# Mutations in a minibinder against a bacterial PTS EIIA type-2 domain protein

The target was a bacterial PTS EIIA type-2 domain-containing protein.

Target sequence: MKIIDYLKEERIVLSLKSHTKIEAIKELATLLKDAEEITNFDVFLQDVYERENLGSTGIGNGVAIPHARSEAVKDFVIAFGRSVEGVDFNSLDGQPVKLIFLMGTHREKKLNSYLEILAHLTRLLKQQFFREALLKAPTPSAIIEEFKKIEG

Starting binder sequence: QAVYSEAYLRLFDRVRRLGAEKAEELGVDPDVFSQQFIMFFFMFPDDDADDAEIEEIYEEFMEYKRRQ

Structure prediction before any mutation:
């Protein structure tokens, strides 16, 4: 599975206005509010909050991947947000987060398939050159192009 | 996909299985536990970790979780 097959320009925000984790998750989820894949926005958002409360998804190096397996998601959704000032996510390395990927999949999706998506995205984002490219990208199109290059 | 080697796919499967075993042993939700461990593991640079290295990273993961 490639992230580029699901990441859309209208689901990318390059300057998040939010300053807190809760606000940032909501700001990103709102990009998905009218997505065909989202059958109940409030349920999806709550499921993401509940998952985040069980343990931070700030995985280090300025990256967070808030996510949920939710009955409110038909297949798979992803949104990307960049924060200029950074958001505190209680990350593994204590750094503020500047690159945030919000993901959702159906609750009945096999756990192994979901873990593969998380491992894949994490492995891309561990690469410093890729994080730097995402931080510098001037447009949502440029974000899409960076994913095309690295996935394909 | 030519992007991922057989060695990586075997590593992913070993890490996934260790996470599932540990979740059962601890009596915790395997969904959340496995997600956390996978993300923690794959932020480190080693695509060719052996079983001893995987266990070492698991212990580091557990140390981190105890501090939360």
């Amino acid at each position: 599975m490639k992230i580029i097959d699901y990441l859309k320009e209208e689901r990318i925000v390059l300057s998040l206005k939010s300053h807190t984790k809760i606000e940032a998750i909501k700001e990103l989820a709102t990009l998905l509010k009218d997505a065909e894949e989202i059958t109940n926005f409030d349920v999806f958002l709550q499921d993401v909050y509940e998952r985040e409360n069980l343990g931070s998804t700030g995985i280090g190096n300025g990256v967070a991947i808030p996510h949920a397996r939710s009955e409110a998601v038909k297949d798979f959704v992803i949104a990307f947000g960049r924060s200029v000032e950074g958001v505190d996510f209680n990350s593994l390395d204590g750094q503020p987060v500047k690159l945030i990927f919000l993901m959702g999949t159906h609750r009945e999706k096999k756990l192994n398939s979901y873990l593969e998506i998380l491992a894949h995205l994490t492995r891309l984002l561990k690469q410093q050159f890729f994080r730097e490219a995402l931080l510098k990208a001037p447009t949502p199109s440029a974000i899409i192009e960076e994913f095309k290059k690295i996935e394909g | 996909q030519a992007v991922y080697s057989e060695a990586y796919l075997r590593l992913f499967d070993r890490v996934r299985r260790l996470g599932a075993e540990k979740a059962e042993e601890l009596g915790v939700d395997p969904d959340v536990f496995s997600q956390q461990f996978i993300m923690f593991f794959f932020m480190f640079p080693d695509d060719d970790a052996d079983d001893a290295e995987i266990e070492e990273i698991y212990e580091e993961f557990m140390e981190y979780k105890r501090r939360q």

All structures and outcomes here were computed, with each predicted complex judged at its interface, and none was measured.

## The hydrophobic face of the binder

The first variant changed Ile38 to Leu and Phe42 to Arg in the binder's second helix. Ile38 had rested on target Leu115 and Ala119, and Phe42 on target Ala119 and Thr122. The result was a large predicted loss, with no reliable placement of the binder. A charge probably suited this mostly nonpolar patch badly, although either mutation could have been responsible.

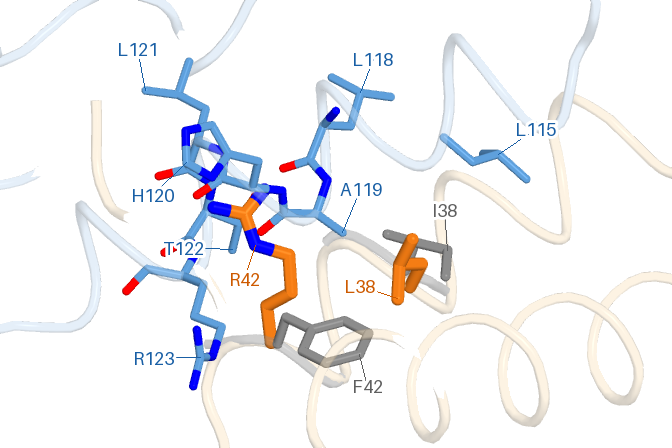
Ile38 to Leu and Phe42 to Arg overlaid on the parent pose near target Leu115, Ala119 and Thr122, with old side chains gray, new ones orange and target residues blue. Throughout, dashed lines are the polar contacts of just the one model drawn; the text counts only contacts that most of the models share.

Phe42 to Leu, made alone, replaced the same ring over target Ala119 and Thr122. This was a poorer predicted binder, and its pose was uncertain. Leucine is also hydrophobic, so the ring's size or flat shape seemed to matter.

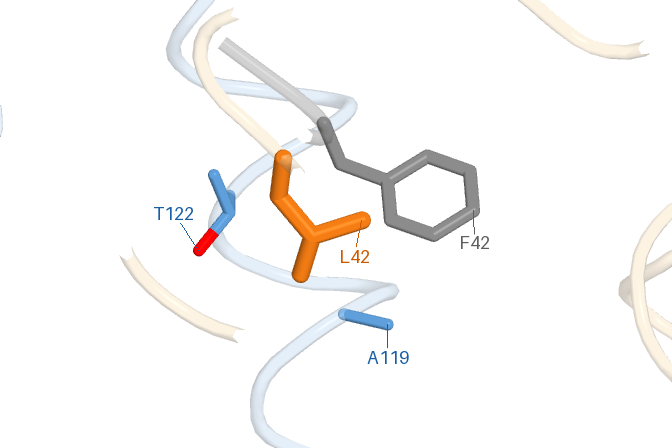
Phe42 to Leu beside target Ala119 and Thr122.

Next came Phe12 to Leu with Gln68 to Ala. From the first helix, Phe12 had covered target Leu115, Glu116 and Ala119, while the terminal Gln68 only grazed target Ser56. The pair gave a predicted loss and no dependable model of the complex. Phe12, being more engaged, was the likelier cause.

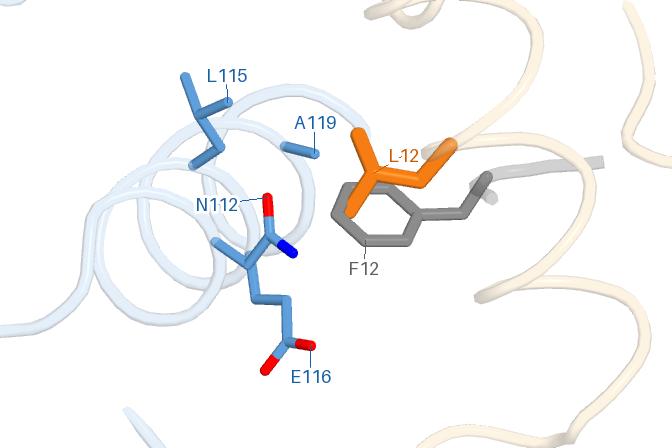
Phe12 to Leu near target Asn112, Leu115, Glu116 and Ala119.

Met39 to Tyr altered a second-helix side chain lying among target Ile59, His67 and Leu118. It made a poorer predicted binder that could not be placed with confidence. A rigid phenol may not have fitted where methionine could bend.

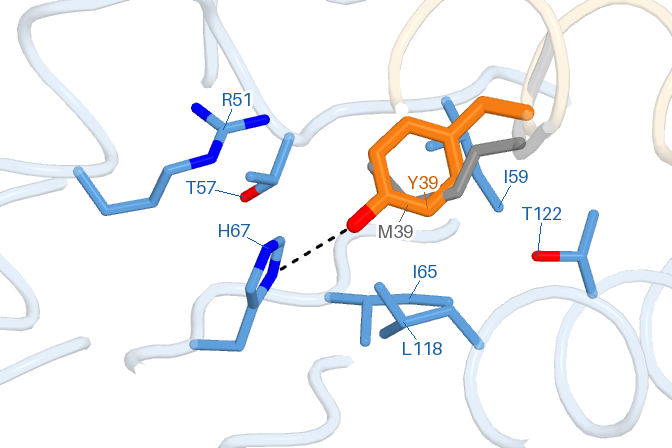
Met39 to Tyr among target Ile59, His67 and Leu118.

## The loop after the second helix

Pro45 to Gly changed a loop residue that had only brushed target Lys126. This brought a predicted gain, and the variant became the parent sequence. Gly45 formed a backbone hydrogen bond with that lysine, perhaps because removing the proline ring let the loop adjust. Binder Tyr8 and Gln36 also gained hydrogen bonds to the target backbone at Glu116 and Ser56, respectively, though some packing along the target helix was lost.

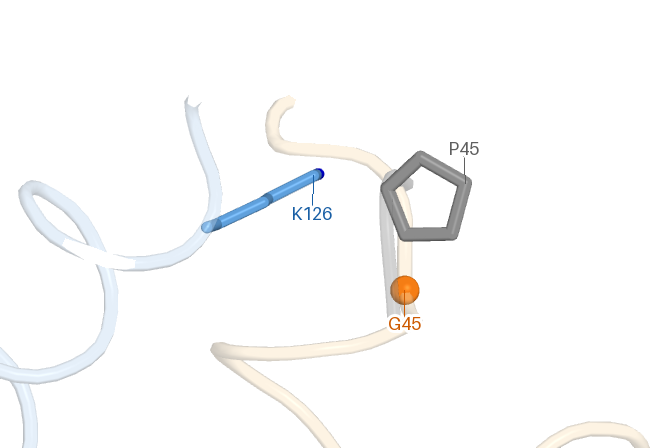
Pro45 to Gly next to target Lys126.

## The amino-terminal region and the central patch

Tyr4 to Gln and Tyr8 to Gln were tried together. Tyr4 had hydrogen-bonded to the backbone of target Met1 and leaned on His120; Tyr8 had bonded to the target backbone at Glu116 and His120 and lain against Arg123. Predicted binding was essentially unchanged, and the parent sequence was kept. Both glutamines hardly reached the target, but binder Arg16, Ser34 and Gln35 recovered packing, which may have compensated.

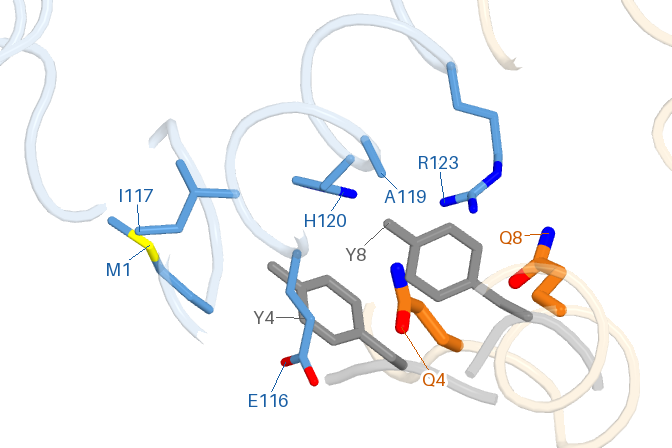
Tyr4 to Gln and Tyr8 to Gln near target Met1, Glu116, His120 and Arg123.

Another variant combined Val3 to Tyr with Phe42 to Gln. Val3 had scarcely met target Lys2, whereas Phe42 in this parent covered target Ala119, Thr122 and Arg123. A predicted loss followed, even though Tyr3 hydrogen-bonded to target Lys2 and the backbone of Glu151. Gln42 no longer reached target Arg123, and the added peripheral contacts probably could not offset a polar residue in the central patch.

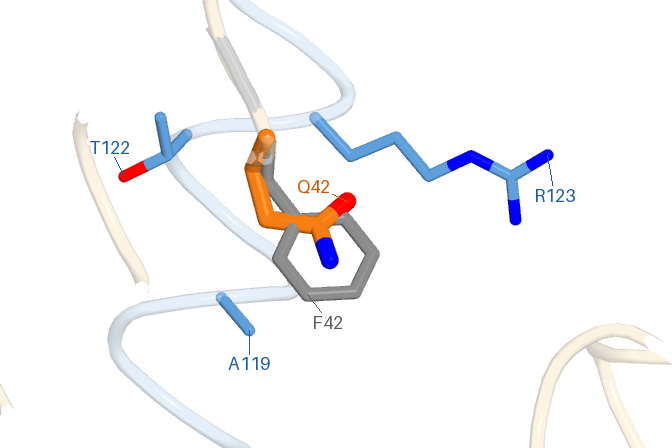
Phe42 to Gln against target Ala119, Thr122 and Arg123.

Tyr8 to Arg with Phe42 to Ile replaced two rings that both lay against target Arg123. This was a far poorer predicted binder, without a trustworthy pose. Repulsion between the arginines and a bad fit of the branched isoleucine were both plausible, and could not be separated.

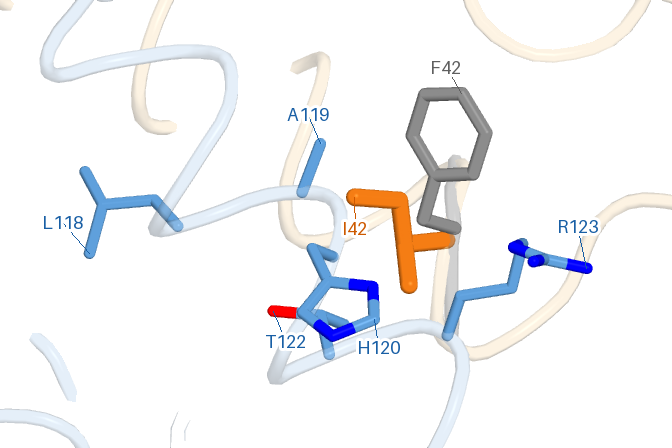
Phe42 to Ile overlaid on the parent pose near target Ala119, Thr122 and Arg123.

Met43 to Pro was paired with Asp47 to Glu. Met43, late in the second helix, had nestled among target Ile59, Asn61, Val63, Thr122, Leu125 and Lys126, and the loop residue Asp47 had formed a salt bridge with target Arg123. The predicted loss was large, and no clear binding mode emerged. Proline probably both emptied the pocket and disturbed the helix.

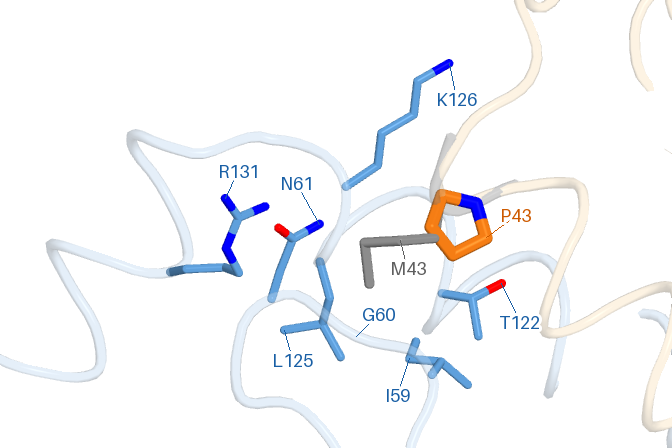
Met43 to Pro near target Ile59, Asn61, Thr122 and Lys126.

Met43 to Pro was then combined with Val3 to Pro, changing the same pocket residue and the valine that skimmed target Lys2. Again the variant was a much poorer predicted binder with an unresolved pose. The shared Pro43 was the natural suspect, although it was never tested alone.

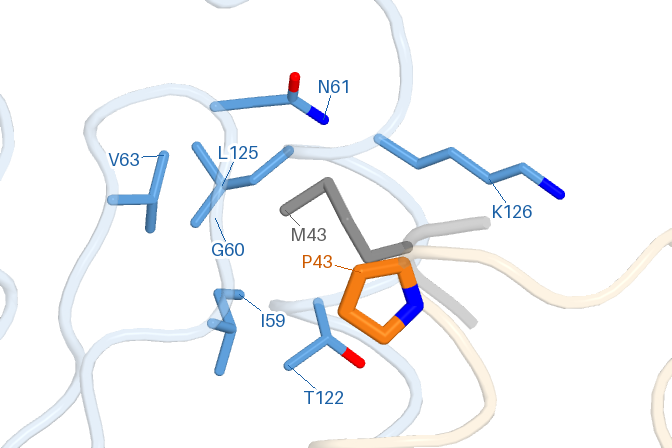
Met43 to Pro among target Ile59, Val63, Thr122 and Leu125.

Arg16 to Pro changed a first-helix residue that rested on target Leu115. The outcome was a predicted loss. Pro16 made only glancing contact with that leucine, and binder Tyr4 and Tyr8 lost their hydrogen bonds to the backbone of target Met1 and Glu116. Lacking an amide hydrogen, proline may have distorted the helix and shifted the residues before it.

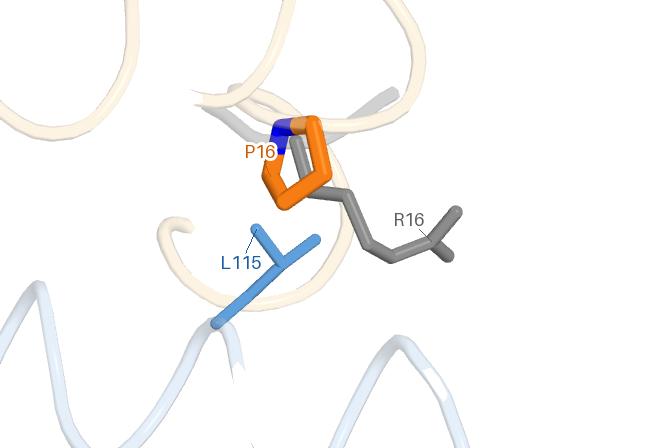
Arg16 to Pro beside target Leu115.

Phe42 to Leu returned, now with Gln68 to Asn. Phe42 had covered target Ala119, Thr122 and Arg123, and Gln68 in this parent bonded to the backbone of target Ser91 and touched Leu92. The variant was a poorer predicted binder. Leu42 kept the ring's neighbors, while Asn68 shifted to target Asn90. Since Leu42 alone had already caused a loss, it may have covered the same patch less fully.

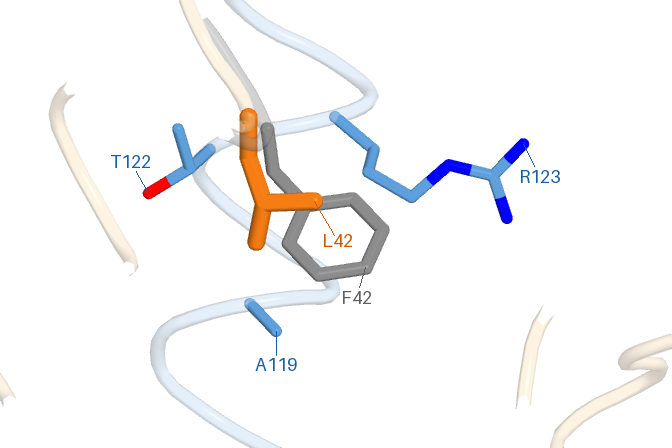
Phe42 to Leu over target Ala119, Thr122 and Arg123.

## The third helix and the target's Leu92 loop

Phe61 to Asp and Tyr64 to Glu put acids in place of two third-helix rings. Both had touched target Leu92, and Tyr64 also met target Asp93. There was no clear predicted gain or loss, so the parent sequence stayed. Asp61 barely reached the leucine and Glu64 made no consistent contact, which suggested that this edge contributed little, or that new contacts from binder Tyr4, Arg16 and Ser34 made up for it.

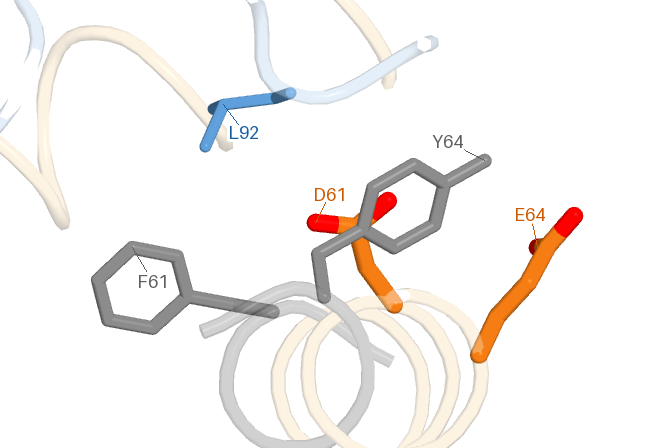
Phe61 to Asp and Tyr64 to Glu near target Leu92, with the parent binder overlaid on the new pose.

## Along the target helix from Leu115 to Lys126

Phe42 to Trp and Gly45 to Gln changed the ring over target Ala119, Thr122 and Arg123 and the loop residue bonded to target Lys126. Together they produced a predicted loss. Gln45 preserved the backbone hydrogen bond, but Trp42 lost touch with target Ala119. The larger ring may have seated badly, though a less flexible loop could have contributed.

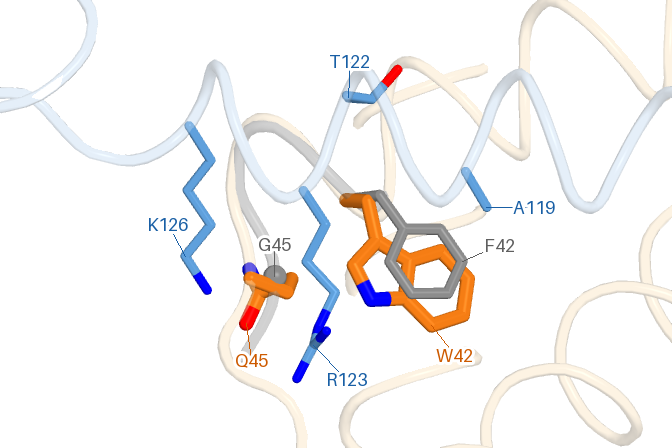
Phe42 to Trp and Gly45 to Gln near target Ala119, Thr122, Arg123 and Lys126.

In the next variant, Phe12 to Leu accompanied Met43 to Gln. Phe12 had spanned target Leu115, Glu116 and Ala119, and Met43 had filled the pocket around target Ile59, Val63 and Leu125. It was a poorer predicted binder. Leu12 retained only target Glu116, and Gln43 sat loosely at the pocket, so reduced hydrophobic burial at either site could have explained the result.

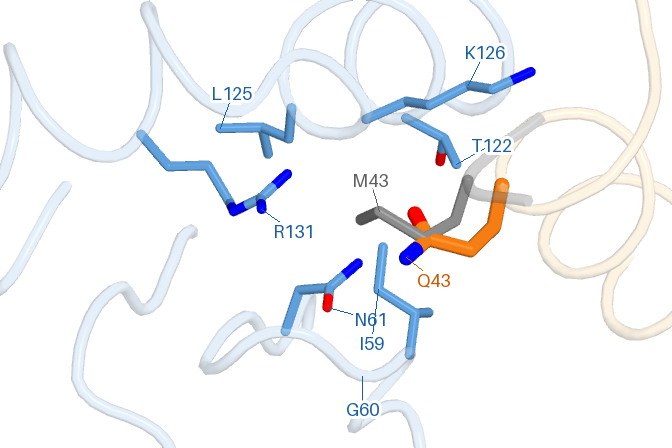
Met43 to Gln near target Ile59, Asn61, Thr122 and Leu125.

Ile38 to Tyr enlarged the side chain facing target Leu115 and Ala119. This single mutation caused a large predicted loss and left no credible pose. The binder and target helices probably lay too close here to admit a tyrosine.

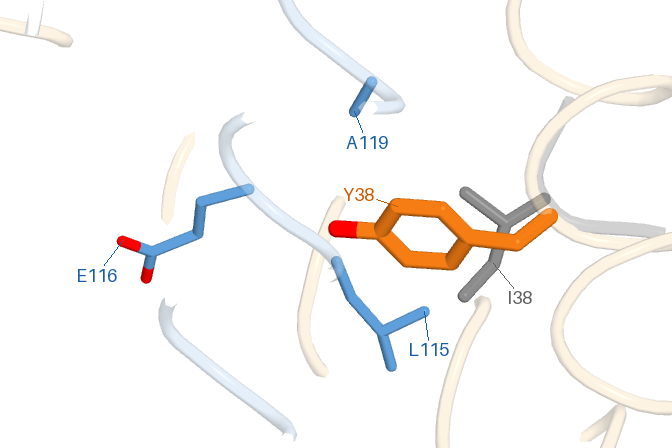
Ile38 to Tyr facing target Leu115, Glu116 and Ala119.

Tyr8 to Phe came with Lys65 to Arg. Tyr8 had bonded to the target backbone at Glu116 and His120 and touched Arg123, while Lys65, in the third helix, just grazed target Leu92. This was a far better predicted binder, and both mutations entered the parent sequence. Phe8 lay against target Ala119, His120 and Arg123, whereas Arg65 had no stable partner on the target. Neither mutation was isolated, but the contacts suggested that the ring settled more snugly without its hydroxyl.

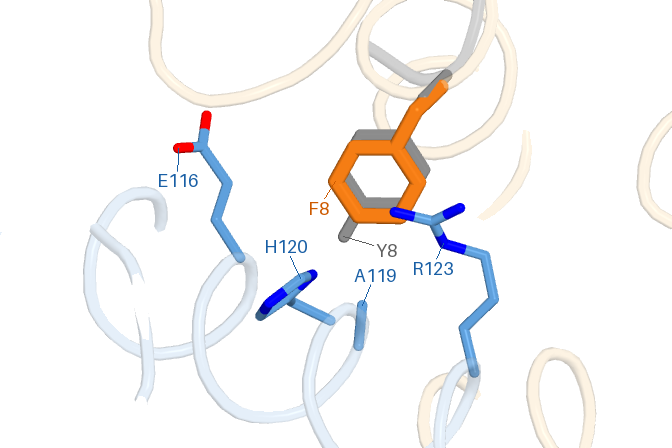
Tyr8 to Phe beside target Glu116, Ala119, His120 and Arg123.

Ile38 to Arg was combined with Gln68 to Ala. Ile38 still faced target Leu115 and Ala119, and Gln68 now hydrogen-bonded to target Asn90 and touched Leu92. A large predicted loss resulted, with the binder's position undetermined. Forcing a long, charged side chain between the helices seemed the likelier cause, though the terminal glutamine's contacts may also have counted.

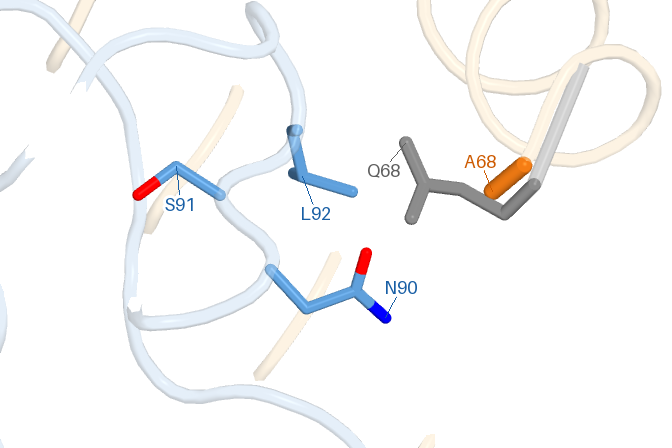
Gln68 to Ala overlaid on the parent pose near target Asn90, Ser91 and Leu92.

## The polar patch at target Arg51, His67 and Arg69

Asp31 to Glu and Gln35 to Ser changed the early turns of the second helix. Asp31 had formed a salt bridge with target Arg69 and touched Leu111; Gln35 had hydrogen-bonded to target Arg51 and His67 and lain against Leu115 and Leu118. The pair gave a predicted gain and was kept. Glu31 held both old contacts and added packing against target Arg69, while Ser35 kept only the bond to target Arg51. The longer acid may have reached its partner more comfortably, or the small serine may have eased crowding.

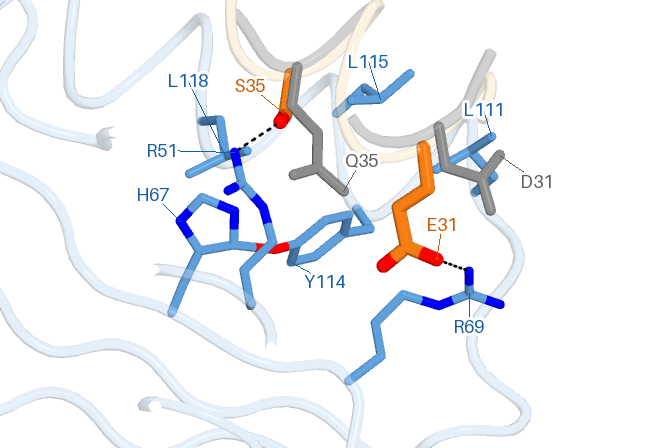
Asp31 to Glu and Gln35 to Ser near target Arg51, His67, Arg69 and Leu111.

## The interface as a whole

That variant was the best overall and a far better predicted binder than the start. It carried Tyr8 to Phe, Asp31 to Glu, Gln35 to Ser, Pro45 to Gly and Lys65 to Arg.

Final binder sequence: QAVYSEAFLRLFDRVRRLGAEKAEELGVDPEVFSSQFIMFFFMFGDDDADDAEIEEIYEEFMEYRRRQ

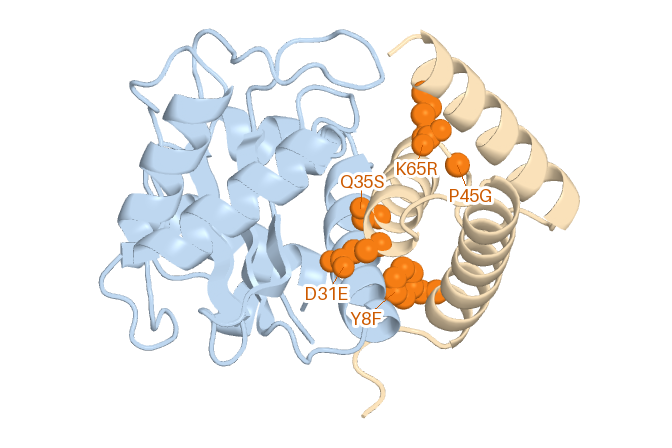
The final complex, with the target pale blue, the binder pale orange and side chains that differ from the start as orange spheres.

The predictions favored a closely fitted hydrophobic face around target Ala119, built from binder Phe8, Phe12, Ile38 and Phe42. Beside it, they favored flexible methionines at binder positions 39 and 43, reaching toward target Ile59. Single mutations supported Ile38, Met39 and Phe42 directly, while the case for the others rested on paired changes.

Around that core, the preferred binder had Glu31 paired with target Arg69, a small polar Ser35 bonded to target Arg51, and Gly45 making a backbone hydrogen bond with target Lys126. The binder's rings at positions 4, 61 and 64 appeared more dispensable.

The predictions argued against tyrosine at binder positions 38 and 39, against arginine in the hydrophobic face, and against proline at helical positions 16 and 43. They also disfavored the variants that shrank Phe12 or made position 43 polar, and every variant that replaced Phe42, whether with a smaller, larger or more polar side chain.